# Designing a nanobody against a helix-turn-helix protein

The target is a helix-turn-helix domain-containing protein from Micromonosporaceae, and the sequence here may be just one domain of it. The site is an acidic stretch of helix, together with the loop before it and a lysine at the end of the preceding helix.

Target sequence: MASPEQRGHDFAQLLRAGRKAKGWTQEDVIEEAGLSRSTYLRWEAGRVERPDPEQVRAVCRVLTIDPREAAVALGYLTREEIGLGPEPPRMFDATVEEVVQILQDPAVSEIEKREWVQYLKFRTGRPTESGRRRRAG

Starting nanobody (VHH): DVQLVESGGGVVQPGGSLRLSCVASGYTSDIHLMGWYRQAPGKEREKVAHIFRNGDINYADSAKGRFTISRDESKNTVYLQMNSLRPEDTAAYYCRARDQKTGVSYWGQGTLVTVSS

Computed backbone of the complex, before any changes:
């Protein structure tokens, strides 16, 4: 169980990683999320005490952070309780983070998501699903 | 040292469409954010849409689903396609650009959009 200090640091790390992956400044996040400067700067410094849920949702939306990851980082839920796997590697490349967020969007059909992945494999010279499946013995 | 010139405003009936353009000139290499704002008579200026150099786009709630911001990098031009216009969209529309290094914002002079029957 994470201590209050560890929960603040986990959330701060999530915020910094999301911001840096987008190439944004702290001012960009403040402006886009509609947070006060003092609130956001405290959050990035790891000083998060009972944050306003609407403000947490706003910052997650603008930084393309899964709000379930934020809930885990803030200590409201465990990864096991919500079915999240191991934390994915943080990529500072904003394009990669954007693709991940699109593929995780439940409003996009699974058929459409698979089509996008197959197109990317084709464009990059990677094997498609039809030639790579292995059956469990 | 960035100049912004908006165009495309006019008078249109409810349900109509307009496309605004904003041409940026001068020292634009450090501009990482461009966007559109609007100010109706007697109201505060409000964000309509932002577009970042990395391709991120954010819309105000009032613009979602009706307005589309886009960029032509070869022409240093940002567009706002406004569809399904309503009388409450009547405003002066301003282009904004922000320099990432200095934090300074530059503004155009505005283009007037009037939506009335």
């Amino acid at each position: 169980m994470a201590s209050p200090e560890q929960r603040g640091h986990d959330f701060a790390q999530l915020l910094r990683a999301g911001r840096k992956a987008k190439g944004w400044t702290q001012e960009d996040v403040i402006e886009e999320a509609g947070l006060s400067r003092s609130t956001y700067l405290r959050w990035e410094a790891g000083r998060v005490e009972r944050p306003d849920p609407e403000q947490v949702r706003a910052v997650c939306r603008v930084l393309t952070i899964d709000p379930r990851e934020a809930a885990v980082a803030l200590g409201y839920l465990t990864r096991e309780e919500i079915g999240l796997g191991p934390e994915p590697p943080r990529m500072f490349d904003a394009t990669v983070e954007e693709v991940v967020q699109i593929l995780q969007d439940p409003a996009v059909s699974e058929i459409e998501k698979r089509e996008w992945v197959q197109y990317l494999k084709f464009r990059t010279g990677r094997p498609t699903e039809s030639g790579r499946r292995r059956r469990a013995g | 040292d960035v100049q912004l010139v908006e165009s495309g405003g006019g008078v249109v009936q409810p349900g109509g469409s307009l496309r605004l353009s904003c041409v940026a000139s001068g020292y634009t290499s450090d501009i990482h954010l461009m966007g559109w704002y609007r100010q109706a008579p007697g109201k505060e200026r409000e964000k309509v849409a932002h577009i970042f150099r990395n391709g991120d786009i954010n819309y105000a709630d009032s613009a979602k689903g009706r307005f589309t911001i886009s960029r032509d990098e070869s022409k240093n031009t940002v567009y706002l396609q406004m569809n399904s216009l309503r009388p409450e969209d009547t405003a002066a529309y301003y282009c904004r650009a922000r320099d990432q290094k200095t934090g300074v914002s530059y503004w155009g002079q505005g283009t007037l959009v009037t939506v009335s029957s």

All structures and binding effects described here come from computation, not experiment. Residues are numbered sequentially along each chain rather than by an antibody scheme.

The target presents E27, D28, E31 and E32 on the acidic helix, G23, W24 and T25 in the loop, and K22 just before them. The nanobody meets this site with its three binding loops, CDR1 to CDR3, and its framework residues Y37 and K47. All mutations are in the nanobody. Each design is made from and compared with the reference, the best design so far, which is initially the starting sequence.

## CDR2 and CDR3 across the site

What happens with F to I at position 52 in CDR2 and R to S at position 96 in CDR3?

Result: The design is predicted to bind far worse and is set aside. In the reference, F52 rests against target W24, D28 and E32, while R96 forms a salt bridge with target E31. The mutant cannot be placed reliably on the target. Losing the aromatic ring, the positive charge or both may be responsible.

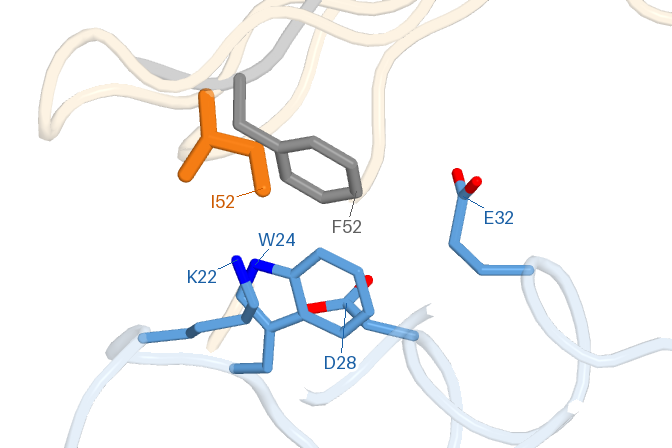
F to I at position 52 beside target K22, W24, D28 and E32, with the old side chain gray, the new one orange and target residues blue. In every panel, a dashed line is a polar contact in that particular model; the description keeps to bonds found in a majority of the models.

How does CDR3 respond to Q to K at position 100 and K to A at position 101?

Result: The pair is predicted to be advantageous, and both mutations enter the reference. Like Q100, K100 lies against target T25, but it adds a hydrogen bond to the backbone of target G23. Position 101 has no lasting contact before or after. The longer reach of lysine is a plausible explanation, although neither mutation is tested alone.

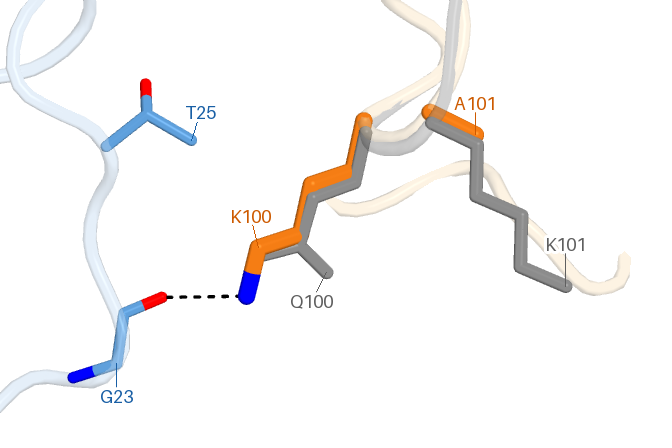
Q to K at position 100 and K to A at position 101, with target G23 and T25.

What follows from F to L at position 52 and D to S at position 56 in CDR2, plus R to P at position 96?

Result: This design underperforms badly in silico, leaving the reference unchanged. Besides altering F52 and R96, it removes D56, which forms a salt bridge with target K22 and both hydrogen-bonds to and lies against target W24. No dependable binding arrangement emerges. Proline may also strain the backbone, but the individual effects cannot be separated.

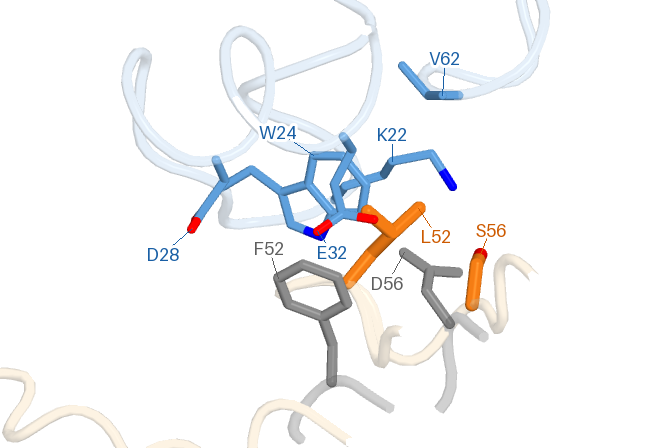
F to L at position 52 and D to S at position 56, overlaid on the reference pose near target K22, W24, D28, E32 and V62.

What about N to E at position 54 and N to Y at position 58 in CDR2, with R to K at position 96?

Result: The combination is predicted to be severely damaging and is dropped. In the reference, N54 hydrogen-bonds to the backbone of target K22, and N58 to target E32. The mutant's placement is too uncertain to assign contacts. Keeping a positive charge at position 96 is evidently not enough alongside these larger CDR2 side chains.

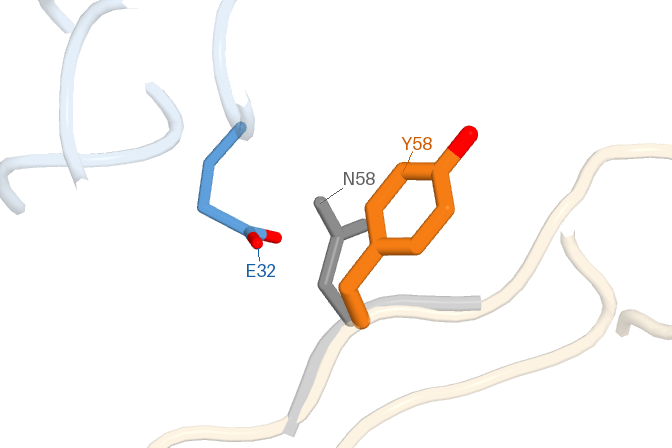
N to Y at position 58, overlaid on the reference pose beside target E32.

How do N to S at position 58 and G to S at position 103 in CDR3 fare?

Result: The design is predicted to bind better and becomes the reference. S58 keeps the hydrogen bond to target E32 with a shorter side chain, and S103 grazes target E27, where glycine has no stable contact. Binder H50 stops packing against target E32. A compact hydroxyl may suit that glutamate, but either serine could account for the gain.

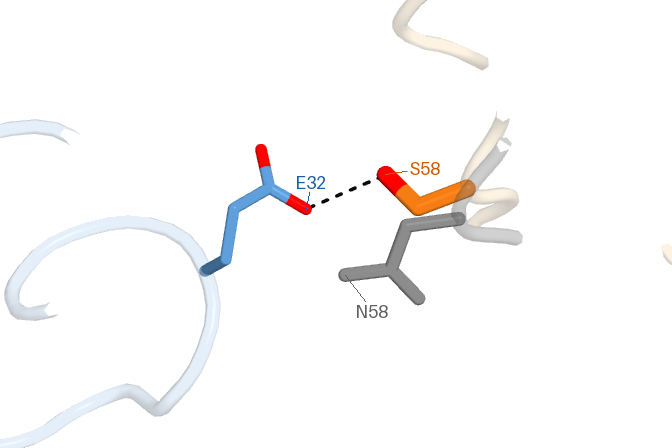
N to S at position 58, beside target E32.

## The CDR3 arginines and the acidic helix

What is the effect of R to K at position 98 and S to N at position 105, both in CDR3?

Result: The mutations are predicted to be tolerated, with no clear gain, so the reference stays. R98 forms salt bridges with target D28 and E31, whereas K98 keeps only the first. Target E31 instead gains a hydrogen bond from binder Y37 and packing from binder H50, which may compensate. Position 105 makes no persistent contact either way.

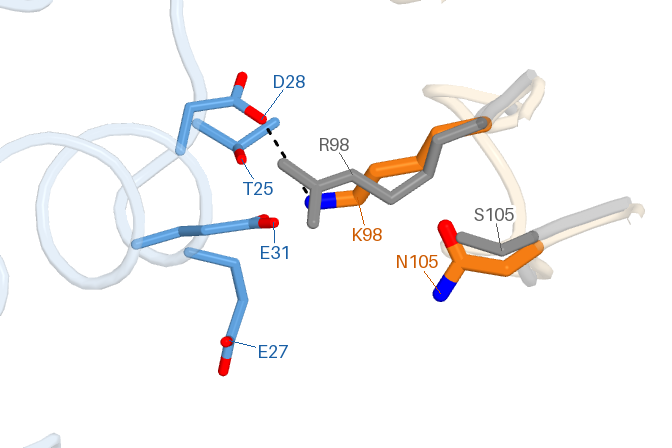
R to K at position 98 and S to N at position 105, with target T25, E27, D28 and E31.

What if L to D at position 33 in CDR1 accompanies R to K at position 96?

Result: Predicted binding is far worse, and neither mutation is kept. L33 has no steady hold on the target, and the mutant yields no trustworthy complex. Aspartate could be repelled by the acidic helix, and lysine may fail to reproduce the arginine's pairing with target E31.

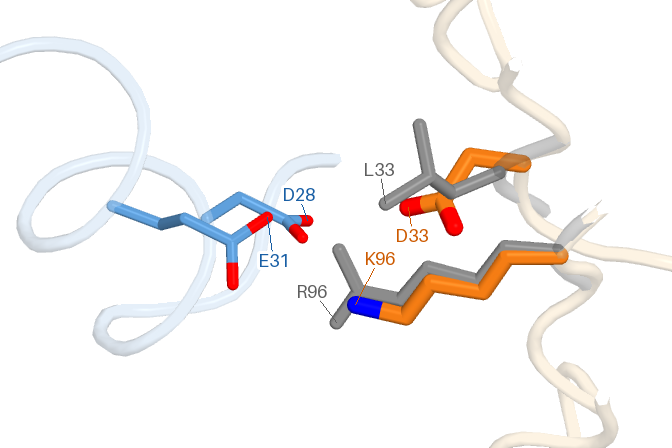
R to K at position 96 and L to D at position 33, overlaid on the reference pose near target D28 and E31.

How does D to S at position 30 in CDR1 combine with R to K at position 98 and S to N at position 105?

Result: The design roughly matches the reference in silico and is not adopted. K98 again pairs with target D28 and gives up target E31. Positions 30 and 105 form no lasting contacts before or after. Since the other two mutations are already neutral together, the aspartate at position 30 appears to matter little.

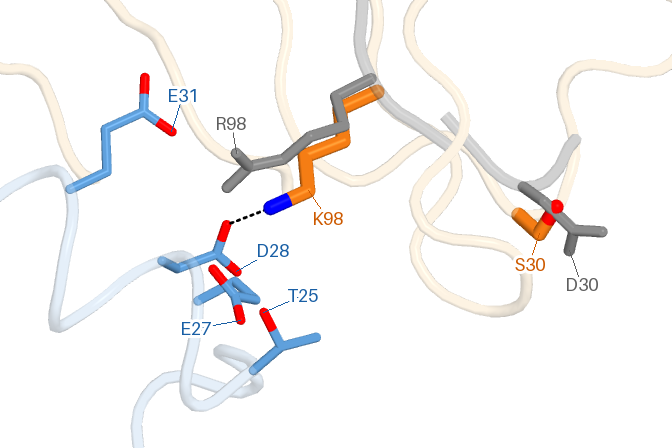
R to K at position 98 and D to S at position 30, with target T25, E27, D28 and E31.

What comes of S to R at position 58 and R to Q at position 98?

Result: This pair is predicted to be highly damaging and is discarded. S58 hydrogen-bonds to target E32 and R98 bridges target D28 and E31, but the mutant's contacts cannot be established. Neutral glutamine cannot form those salt bridges, and arginine may be too bulky at position 58 despite its complementary charge.

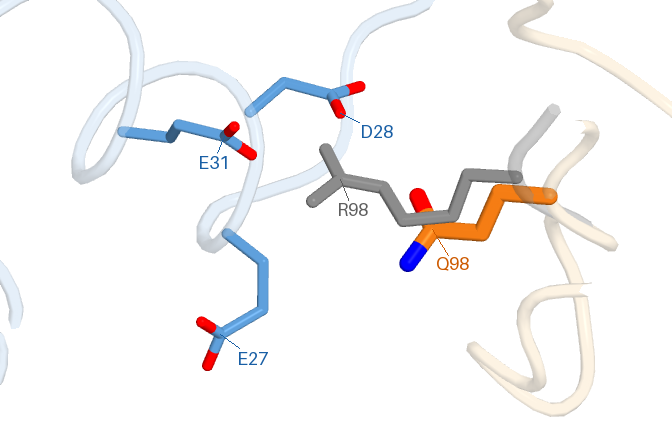
R to Q at position 98, near target E27, D28 and E31.

## CDR2 around target K22, W24 and E32

How does the nanobody take F to L at position 52, D to N at position 56 and S to E at position 103?

Result: It underperforms by a wide margin in silico, so the reference stands. With no reliable complex, only the old contacts offer clues. Leucine lacks the flat ring that meets target W24, asparagine lacks the charge that pairs with target K22, and glutamate brings a like charge near target E27. Any of these could contribute.

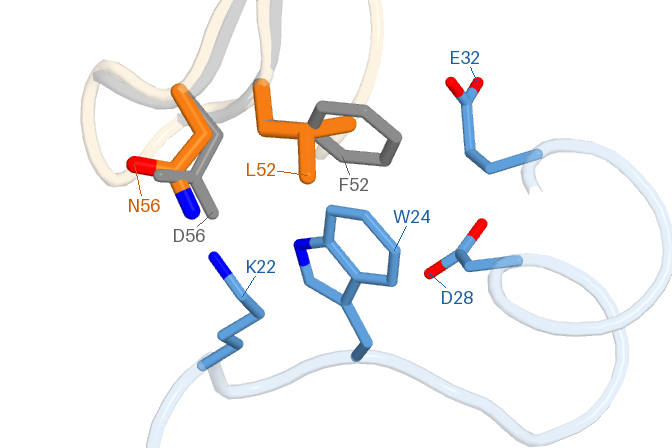
F to L at position 52 and D to N at position 56, overlaid on the reference pose near target K22, W24, D28 and E32.

What do F to D at position 52 and S to H at position 103 do?

Result: The design is predicted to bind much worse and goes no further. Its position on the target is unresolved. Aspartate would replace ring packing with a negative charge beside target D28 and E32, a likely penalty. Histidine replaces a serine that only brushes target E27, but it may share the blame.

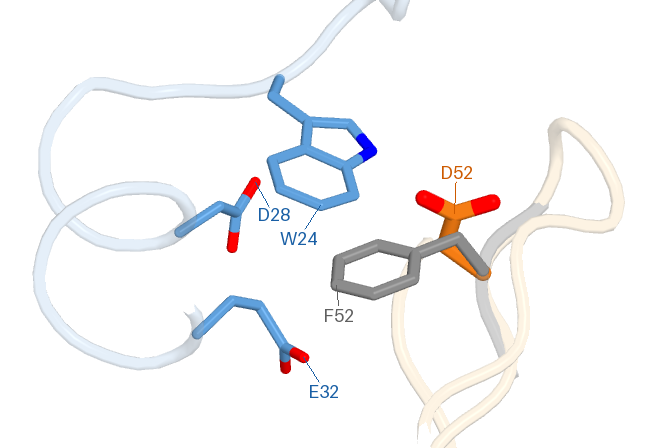
F to D at position 52, overlaid on the reference pose near target W24, D28 and E32.

What happens in CDR2 with H to Y at position 50 and N to Y at position 54?

Result: The tyrosines together are predicted to be very damaging and are not retained. In the reference, H50 hydrogen-bonds to target E32 and N54 to the backbone of target K22. No convincing arrangement is found for the mutant. Tyrosine can also donate a hydrogen bond, but its large ring may not fit at one or both positions.

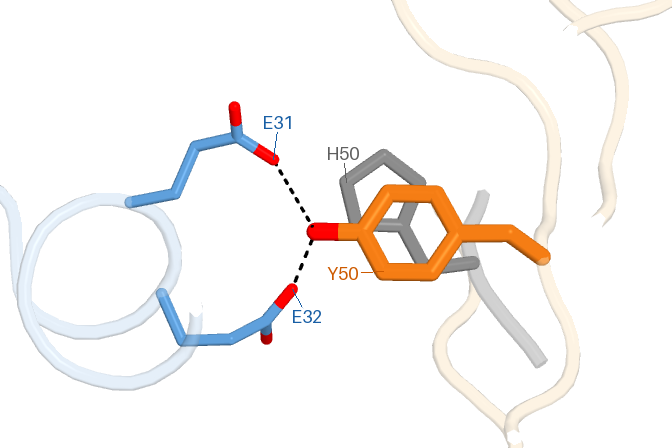
H to Y at position 50, beside target E31 and E32.

And what about F to W at position 52 with N to T at position 54?

Result: The pair is predicted to be tolerated, without displacing the reference. W52 preserves the packing against target W24, D28 and E32 and adds a hydrogen bond to that aspartate. T54 loses the backbone hydrogen bond and only skims target K22. Another aromatic ring seems acceptable at position 52, though a gain and a loss could be cancelling.

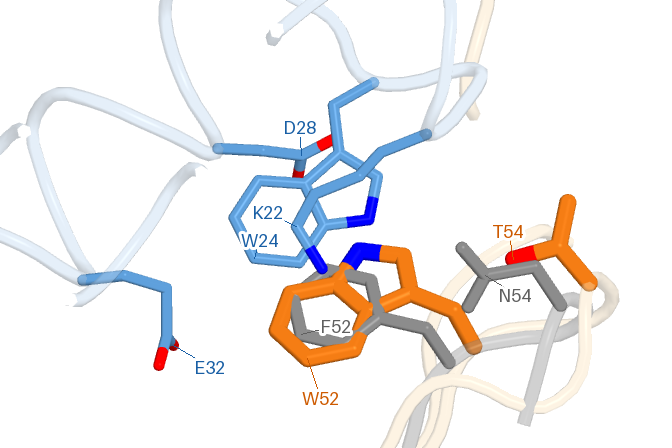
F to W at position 52 and N to T at position 54, with target K22, W24, D28 and E32.

Where do N to M at position 54 and R to H at position 96 lead?

Result: The design falls far below the reference in silico and is dropped. M54 trades the backbone hydrogen bond for glancing contact with target A21, K22 and G23. H96 loses the salt bridge to target E31, although binder Y37 gains a hydrogen bond there. Binder K100 also loses its bond to target G23. Histidine, shorter and mostly neutral, is probably a poor substitute for arginine, but methionine may contribute too.

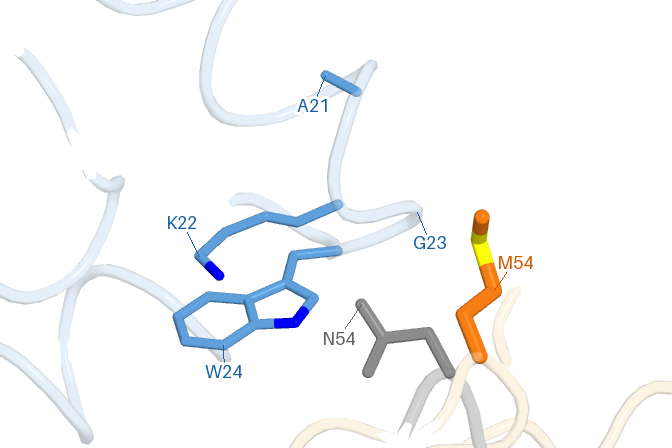
N to M at position 54, near target A21, K22, G23 and W24.

## The loops facing target D28 and K22

What is the outcome of L to K at position 33 with R to S at position 96?

Result: The design is predicted to bind far worse, and the reference holds. Unlike leucine, K33 lies against target D28 and forms salt bridges with it and target E31. Binder Y37 and H50 also gain contacts with that glutamate. However, S96 no longer engages the target, and binder K100 lets go of target G23 and T25. New salt bridges from another position apparently cannot make up for these losses.

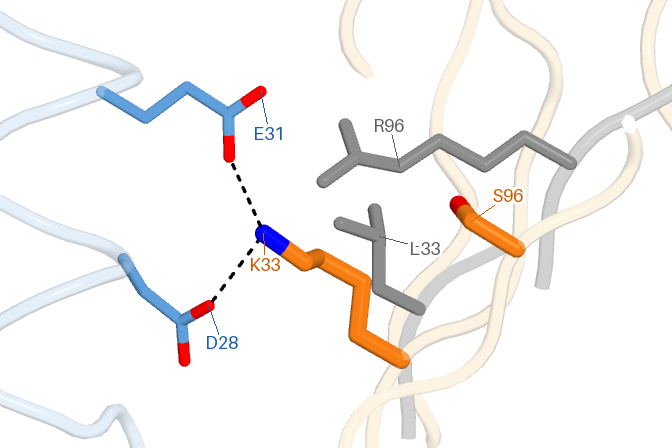
L to K at position 33 and R to S at position 96, with target D28 and E31.

How does L to F at position 33 fare alongside R to K at position 98?

Result: Together they are predicted to be strongly damaging, so neither is carried forward. The reference's R98 bridges target D28 and E31, while the mutant has no well-defined placement. Because K98 is tolerated elsewhere, albeit with N105, suspicion falls on phenylalanine. Its ring may crowd the interface even though L33 makes no stable target contact.

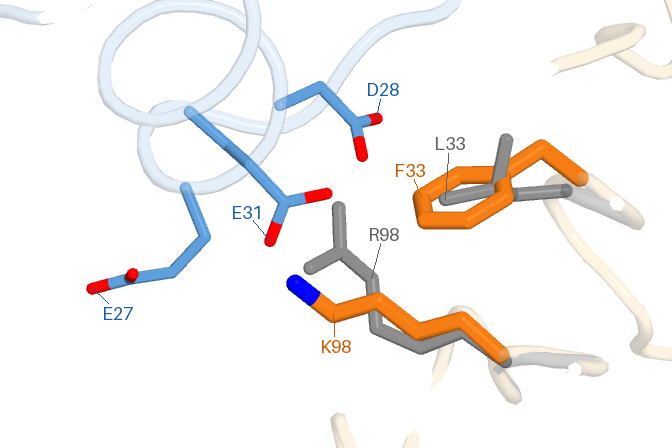
R to K at position 98 and L to F at position 33, overlaid on the reference pose near target E27, D28 and E31.

What if N to G at position 54 joins R to K at position 98 and S to N at position 105?

Result: This design outperforms the reference in silico and replaces it, carrying all three mutations. G54 gives up the backbone bond to target K22, K98 bridges only target D28, and N105 remains unengaged. Binder D56 gains packing against target K22 but loses its hydrogen bond to target W24, and binder Y37 gains one to target E31. The two CDR3 mutations are neutral by themselves, so glycine makes the difference in this setting, perhaps by letting the CDR2 turn relax.

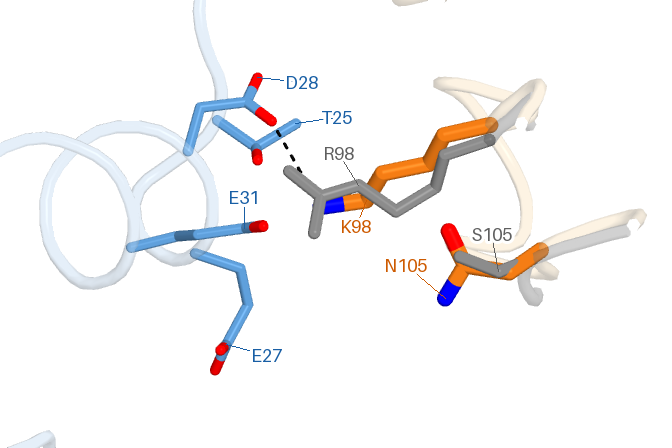
R to K at position 98 and S to N at position 105, near target T25, E27, D28 and E31.

What results from H to Y at position 32 in CDR1 and D to T at position 56?

Result: The design is predicted to bind much worse and is not kept. Binder Y32 preserves the histidine's hydrogen bond and packing with target D28. T56 still lies against target W24, but its contact with target K22 drops from a salt bridge and packing to a hydrogen bond. Binder Y37 loses its bond to target E31, and binder K100 its packing against target T25. The missing negative charge is a plausible cause, although tyrosine's effect is not isolated.

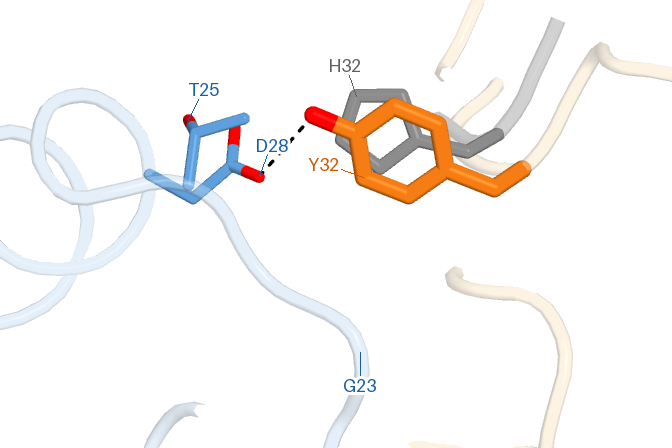
H to Y at position 32, with target G23, T25 and D28.

## The whole interface

The best design overall carries G54, S58, K98, K100, A101, S103 and N105. It is predicted to bind far better than the starting nanobody, with moderate confidence in the modelled interface.

Its sequence: DVQLVESGGGVVQPGGSLRLSCVASGYTSDIHLMGWYRQAPGKEREKVAHIFRGGDISYADSAKGRFTISRDESKNTVYLQMNSLRPEDTAAYYCRAKDKATSVNYWGQGTLVTVSS

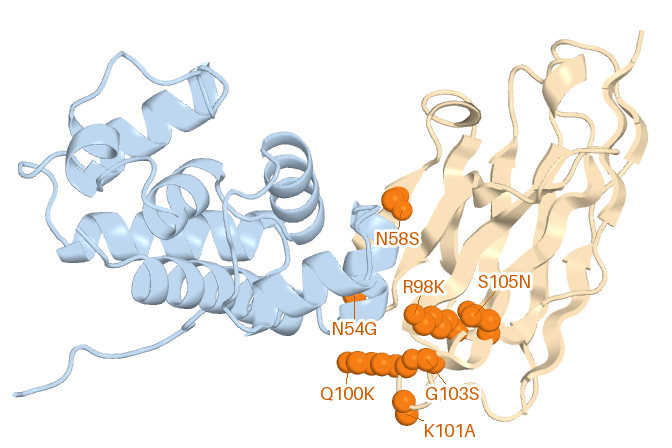
The final complex, with the target pale blue, the nanobody pale orange and side chains that differ from the start as orange spheres.

The predictions favor positive charges and hydrogen-bond donors facing the acidic helix. Binder R96 and Y37 meet target E31, binder K98 and H32 meet target D28, and binder K47, H50 and S58 meet target E32. Position 98 accepts lysine or arginine, whereas every design lacking R96 fares far worse, though always with other mutations present.

Toward the target's loop, the predictions favor an aromatic ring at position 52 against target W24, aspartate at position 56 opposite target K22, glycine at position 54, and lysine at position 100 reaching target G23 and T25. Mostly on the evidence of combined mutations, they argue against a non-aromatic residue at position 52, a neutral one at 56, 96 or 98, bulky replacements at 50, 54 or 58, changes to L33, and new acidic side chains facing the acidic helix.